Designing a nanobody against UPF0235 protein A4E68_00858

The target is UPF0235 protein A4E68_00858, from Thermodesulfobacteriota: MPTLTVRETDRGVAFQIRVLPRSSRCELAGLHGDALKIRITAPPVEGRANEECIRFLSSLLNVKKSDVAIAAGQKSKNKRVTVAGLTPGDILRAIPENFHDGE

The starting binder is a nanobody (VHH): QVQLQESGGGLVQAGGSLRLSCAASGSDLSRALLGWYRQAPGKQREFVAISGVRIILYAGSVKGRFTISRDNAKNTVYLQMNSLEPEDTAVYYCNVQWGGVSYWGQGTQVTVSA

Structure prediction before any mutation:
Amino acid sequence: MPTLTVRETDRGVAFQIRVLPRSSRCELAGLHGDALKIRITAPPVEGRANEECIRFLSSLLNVKKSDVAIAAGQKSKNKRVTVAGLTPGDILRAIPENFHDGE
Amino acid sequence: QVQLQESGGGLVQAGGSLRLSCAASGSDLSRALLGWYRQAPGKQREFVAISGVRIILYAGSVKGRFTISRDNAKNTVYLQMNSLEPEDTAVYYCNVQWGGVSYWGQGTQVTVSA
Repeated sequence: MPTLTVRETDRGVAFQIRVLPRSSRCELAGLHGDALKIRITAPPVEGRANEECIRFLSSLLNVKKSDVAIAAGQKSKNKRVTVAGLTPGDILRAIPENFHDGE
Repeated sequence: QVQLQESGGGLVQAGGSLRLSCAASGSDLSRALLGWYRQAPGKQREFVAISGVRIILYAGSVKGRFTISRDNAKNTVYLQMNSLEPEDTAVYYCNVQWGGVSYWGQGTQVTVSA
């Protein structure tokens, strides 16, 4: 049973994402293992995908883009994200538990 | 109306493992928030881990050493604690948040010796 794992850090929270590039729209796409699956429109060209992930997550979580960082996996579909200034409870409120697991 | 019973606490040497269990009765808790909190002497009670339906939350202090799990058929939540450190010494409390109400167990002592 896949579940999103969110860990508290000194400055906020951390969790993993799995990125699906070249999609028709940017959206949550369920879970992959313990990671939040995200569709993005950008091609799998490094930099472009990361910028789109940061923009999408900052909007979803209602934080500044500068608060969102790709802490690991800059060149991978599997990325570790950190978000400054949030608690794990903020994630629970912002990310709906009724994910659409792909289409 | 929700009753909670923790078990699994005890004395363990640093580096060891314990598994806490919390059995709940009185309601169907499959959509409840089930969690573990702890309180060391002289400190405020702190969050350890919370299990929602699709999202699991961990406090920073557990550093990947603890795993929360739930068995909805048994209305039971577990905390697997590995690589225990003396700083993990505390009374551990089961918590259920359901129907806008927070329910607490009586607590189970975990003591980690150096």

Residues are numbered sequentially along each chain, not by an antibody scheme. The target's site combines a strand edge around L4 with a hydrophobic patch that includes L31, I95 and the helical residues P88 and L92. The binder's CDR2 pairs with that strand through backbone hydrogen bonds and rests I55 and L57 on the patch.

All structures and outcomes here are computed predictions, not measurements. Each candidate is made from, and compared with, the parent sequence, meaning the best design so far.

Candidate 1. With R54G/I56T/W98L, predicted affinity rises, and this becomes the parent sequence. Binder position 54 gives up its packing on target L31 and E97 and its salt bridge to D101. The strand pairing slides: binder residue 56 moves its backbone bonds from target L4 and V6 to P2 and L4. Binder residue 98 makes no lasting contact before or after. The new alignment may fit better, but no single mutation can take the credit.

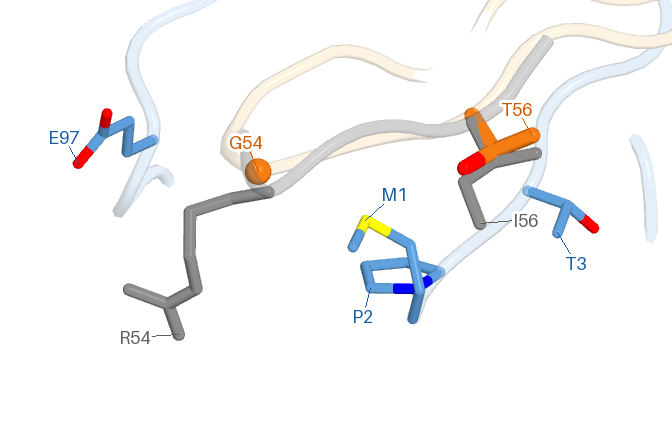
R54G/I56T near target M1, P2, T3 and E97, with the old binder laid onto the new pose, old side chains gray, new ones orange and target residues blue. Each close-up shows one of several predicted models, with close polar atoms joined by dashes; the discussion ignores those that don't recur across predictions.

Candidate 2. G52S/G54D/A59P produces looser predicted binding than the parent sequence. Binder positions 52 and 59 still only graze the target, while D54 brings a negative charge close to target E97. Repulsion is a plausible cause, though the other mutations may contribute.

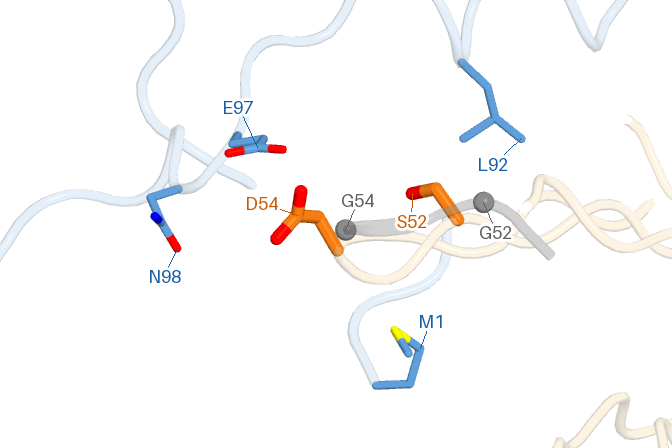
G54D/G52S near target M1, L92, E97 and N98.

Candidate 3. The I50T variant is dropped, as it is predicted to bind worse. Isoleucine lies against target P88 and L92, whereas threonine keeps only L92. The smaller, more polar side chain probably covers this helix less well.

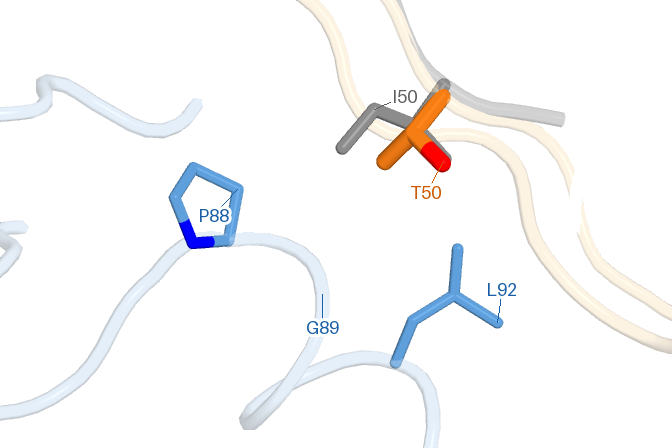
I50T beside target P88, G89 and L92.

Candidate 4. Y58P is computed to be strongly unfavorable. Binder Y58 rests on target T3 and shares backbone hydrogen bonds with L4 and V6; the variant cannot be placed reliably. Proline lacks an amide hydrogen and constrains the backbone, so it likely breaks the strand pairing.

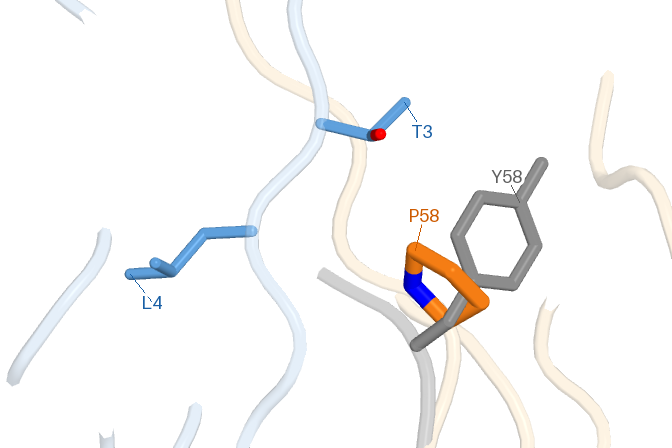
Y58P laid onto the earlier pose, with target T3 and L4.

Candidate 5. With S51V, predicted affinity stays about where it was, and the parent sequence stands. Serine has no consistent partner, while valine reaches target M1. Touching a chain end, which is often mobile, may be worth little.

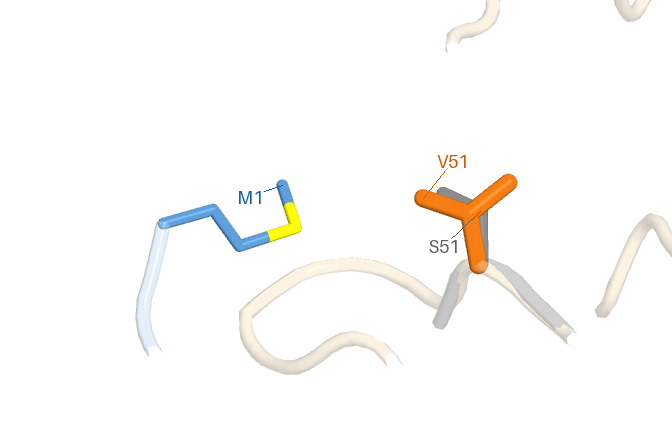
S51V beside target M1.

Candidate 6. V53S produces tighter predicted binding and is carried forward. Valine skims target M1 and E97, and serine skims only E97. Elsewhere, binder L57 gains target I91 while binder F47 loses target V6. A polar residue may suit this loosely packed loop position, but the contacts do not clearly explain the gain.

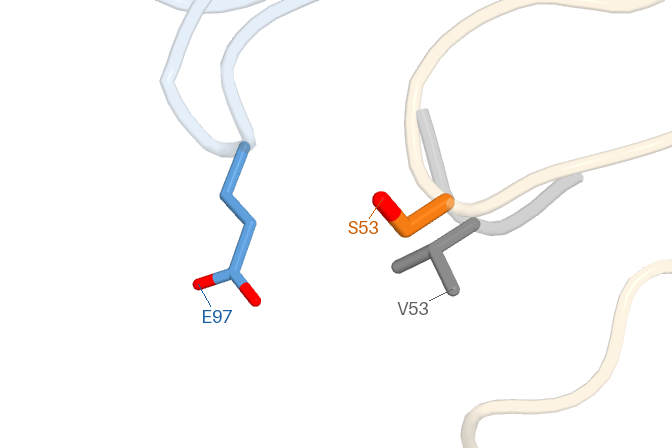
V53S beside target E97.

Candidate 7. The I55D variant is dropped, with far worse predicted binding. Binder I55 sits among target L31, L92 and I95, and aspartate leaves no dependable pose. Burying a charge among those hydrophobic side chains would be costly.

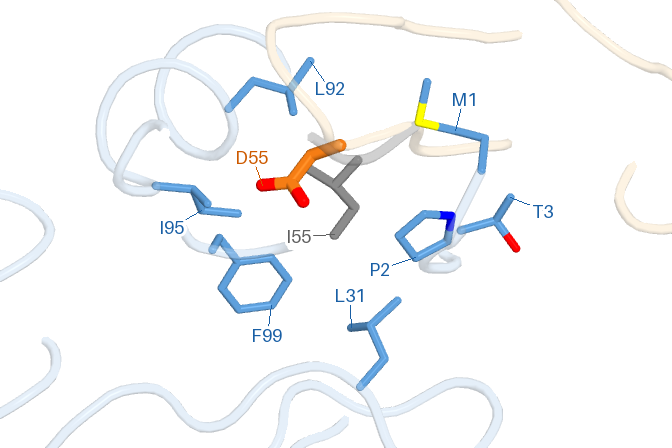
I55D laid onto the earlier pose, near target L31, L92 and I95.

Candidate 8. I55W is strongly unfavorable in the prediction. The isoleucine's contacts with target L31, L92 and I95 give way to an uncertain pose. Tryptophan is hydrophobic too, so its bulk or shape is the likely problem.

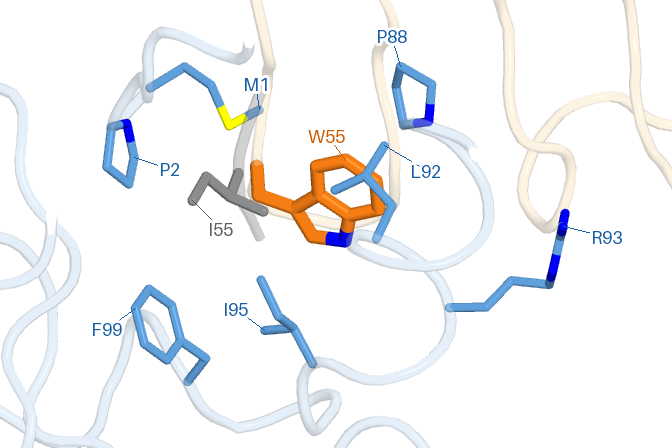
I55W laid onto the earlier pose, near target L92, I95 and F99.

Candidate 9. With I55T, predicted affinity falls sharply. Threonine keeps target L92 but loses L31 and I95. It branches at the same carbon as isoleucine, which suggests that the patch also needs isoleucine's reach and nonpolar surface.

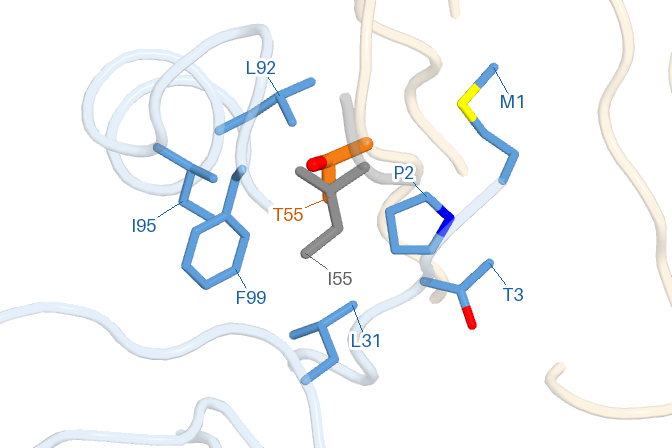
I55T near target L31, L92 and I95.

Candidate 10. S51Y produces looser modelled binding than the parent sequence. The serine now brushes target L92, whereas tyrosine leans on M1. Binder I55 gains target F99, but binder L57 loses target I91. Valine reaches the same methionine without penalty, so the larger ring may disturb nearby packing.

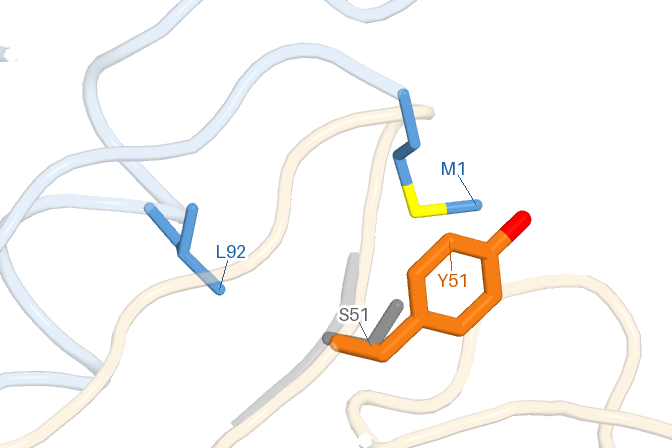
S51Y near target M1 and L92.

Candidate 11. The G54L variant is dropped, as it is expected to bind far worse. Glycine only grazes target M1 and P2, yet leucine leaves the pose unresolved. Lost contacts hardly explain this; the loop may depend on glycine's small size or backbone freedom.

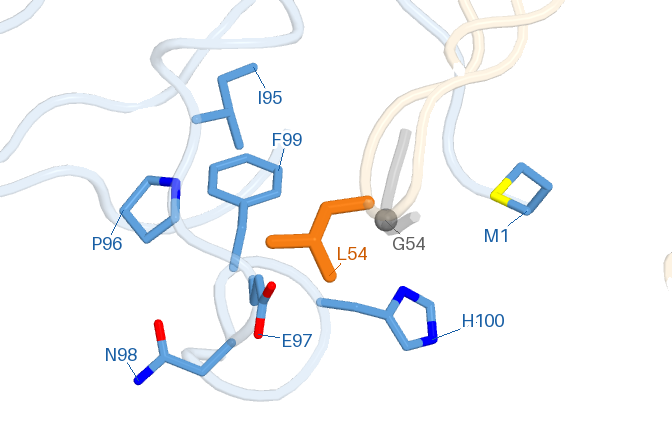
G54L laid onto the earlier pose, near target M1 and I95 through H100.

Candidate 12. I50V/I55W/Y58F is predicted to be strongly unfavorable. In the parent sequence, I50 and I55 cover the hydrophobic patch and Y58 pairs with the target strand; the variant has no reliable placement. I55W is very damaging alone, so little can be learned about the other two mutations.

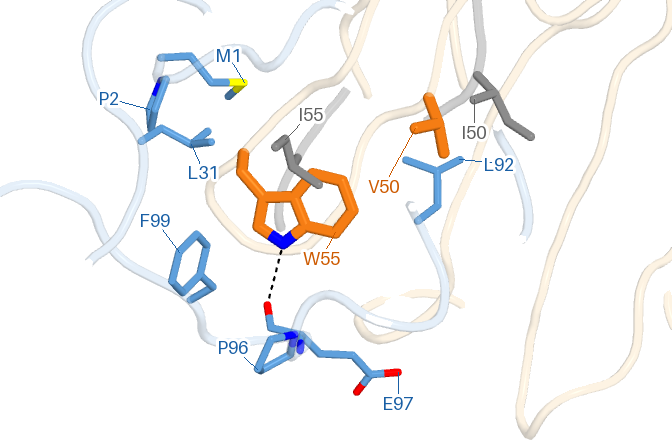
I55W/I50V near target L31, L92 and F99.

Candidate 13. With G52V, computed affinity falls steeply. Glycine makes only glancing contact with target L92, and valine yields no trustworthy pose. A branched side chain may crowd the target helix or distort the binder loop.

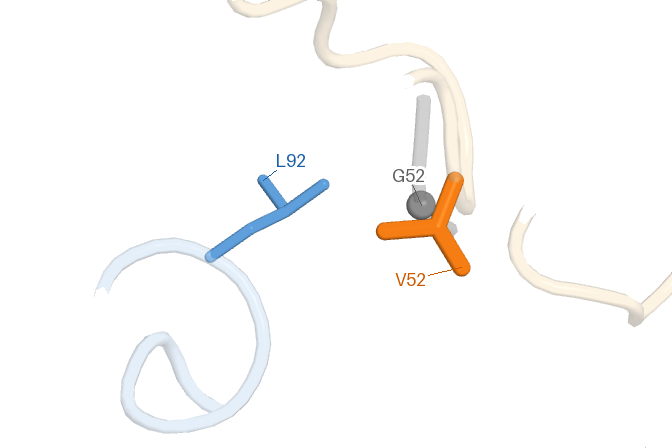
G52V beside target L92.

Candidate 14. G52T/S53G/L57Y produces far looser predicted binding. Binder L57 nestles among target L4, V6, P88, I91 and L92, and the variant cannot be positioned with confidence. Tyrosine may overfill that pocket, but the loss of binder G52 is also suspect, and the effects cannot be separated.

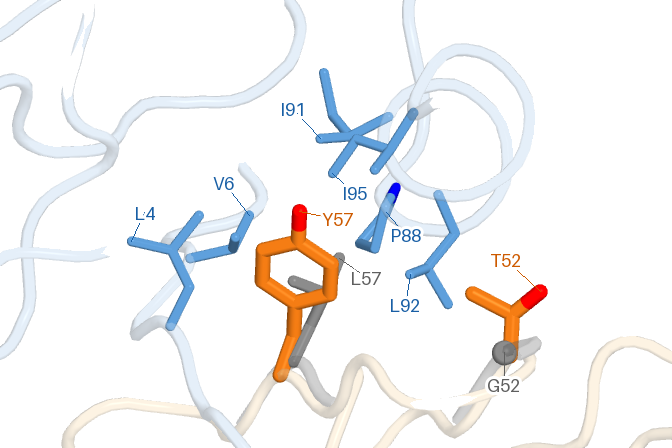
L57Y/G52T laid onto the earlier pose, near target L4, V6, P88, I91 and L92.

Candidate 15. The S53A/I55M/L57R variant is dropped, with much weaker predicted binding. It replaces both I55 and L57, the binder's main contacts with the hydrophobic patch, and no convincing pose emerges. Arginine's charge in a nonpolar pocket is a likely liability, though it is not tested alone.

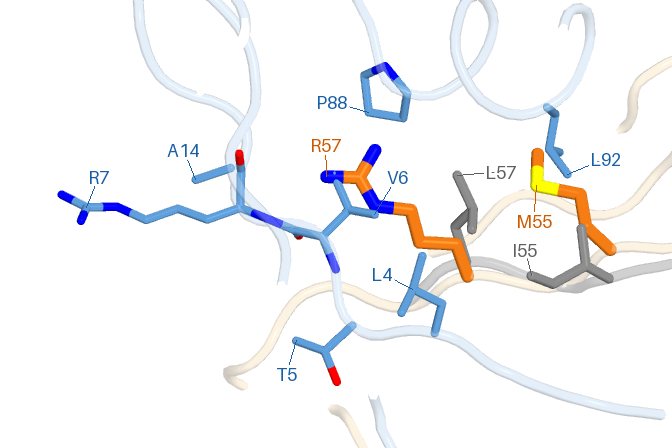
L57R/I55M laid onto the earlier pose, near target L4, V6, P88 and L92.

Candidate 16. L57I is computed to be strongly unfavorable. Isoleucine touches the same target residues as leucine (L4, V6, P88, I91 and L92), so the contacts do not explain the loss. The pocket may be sensitive to where the side chain branches.

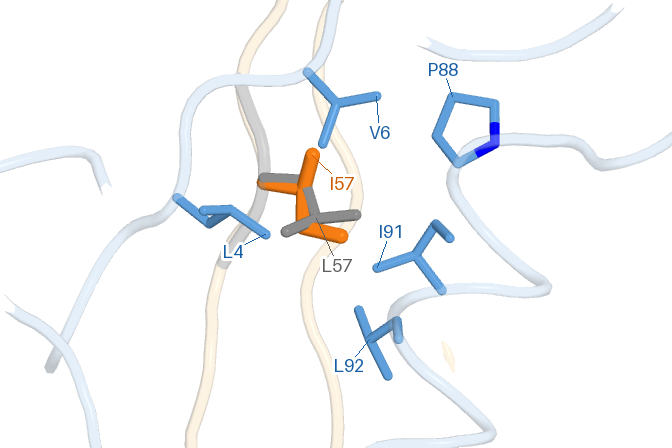
L57I among target L4, V6, P88, I91 and L92.

Candidate 17. With Q97D, predicted affinity rises, and the mutation joins the parent sequence. In the binder's CDR3, a hydrogen bond to target R93 becomes a salt bridge, and this charge pairing probably accounts for the gain. Binder F47 also regains target V6, and binder S53 meets target I95.

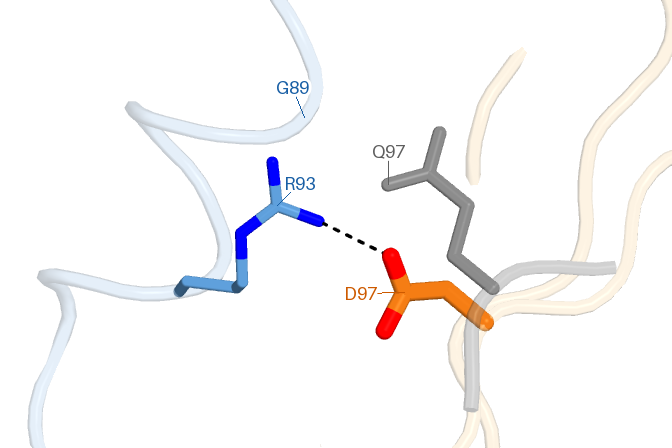
Q97D near target G89 and R93.

Candidate 18. L29F/G54Y/T56I produces far looser modelled binding. Binder residue 29 remains without a steady partner. The strand slips back to its starting alignment, with binder Y54 bonding to the backbone of target L4, and binder I56 to target L4 and V6 instead of P2 and L4. Binder L33 loses target R93, and binder F47 loses target V6 and E8. The shift may be the cost, but no one mutation is isolated.

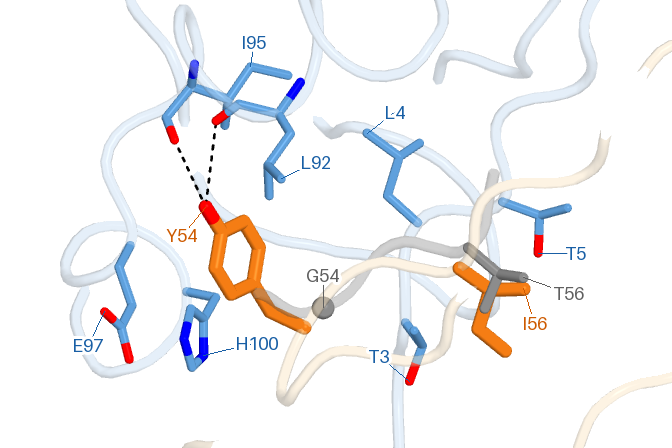
G54Y/T56I, with the old binder laid onto the new pose, near target T3, L4, I95 and E97.

Candidate 19. The T56Y variant brings no clear predicted gain or loss and is not kept. Tyrosine preserves the backbone bonds to target P2 and L4 and adds packing against M1 and T3. The backbone seems to matter more here than the side chain.

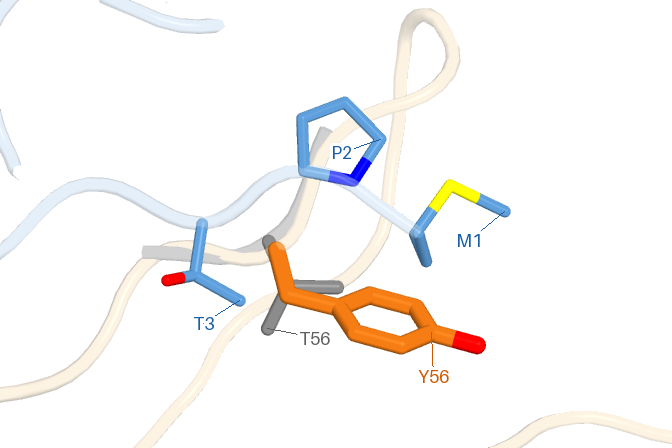
T56Y near target M1, P2 and T3.

The best design is candidate 17, which carries V53S/R54G/I56T/Q97D/W98L and is predicted to bind far better than the start: QVQLQESGGGLVQAGGSLRLSCAASGSDLSRALLGWYRQAPGKQREFVAISGSGITLYAGSVKGRFTISRDNAKNTVYLQMNSLEPEDTAVYYCNVDLGGVSYWGQGTQVTVSA

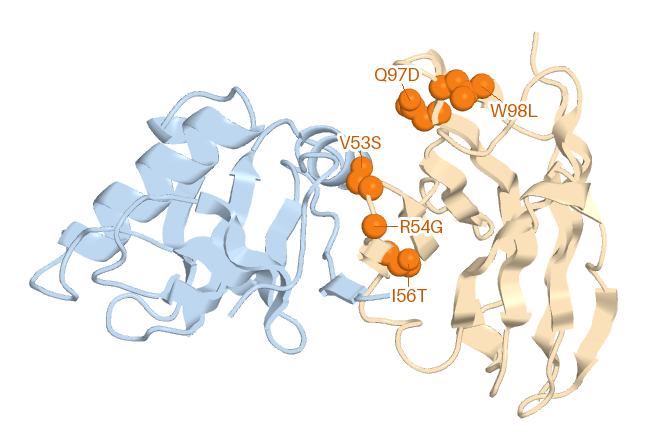
The final complex, with the target pale blue, the binder pale orange and side chains that differ from the start as orange spheres.

The predictions favor a binder whose residues 56 and 58 pair through their backbones with target P2, L4 and V6. Position 56 accepts threonine or tyrosine, while proline should be avoided at 58. Beside this strand, they favor closely fitted aliphatic side chains: binder I50 on target P88 and L92, binder I55 on target L31 and L92, and binder L57 between the target's strand and helix. Polar replacements at 50 or 55, added bulk at 55 and even isoleucine at 57 all weaken predicted binding.

Around that core, the predictions favor glycine at binder positions 52 and 54, serine at 53 and no large ring at 51. They favor aspartate at binder position 97, facing target R93, whereas an acid next to target E97 is probably best avoided.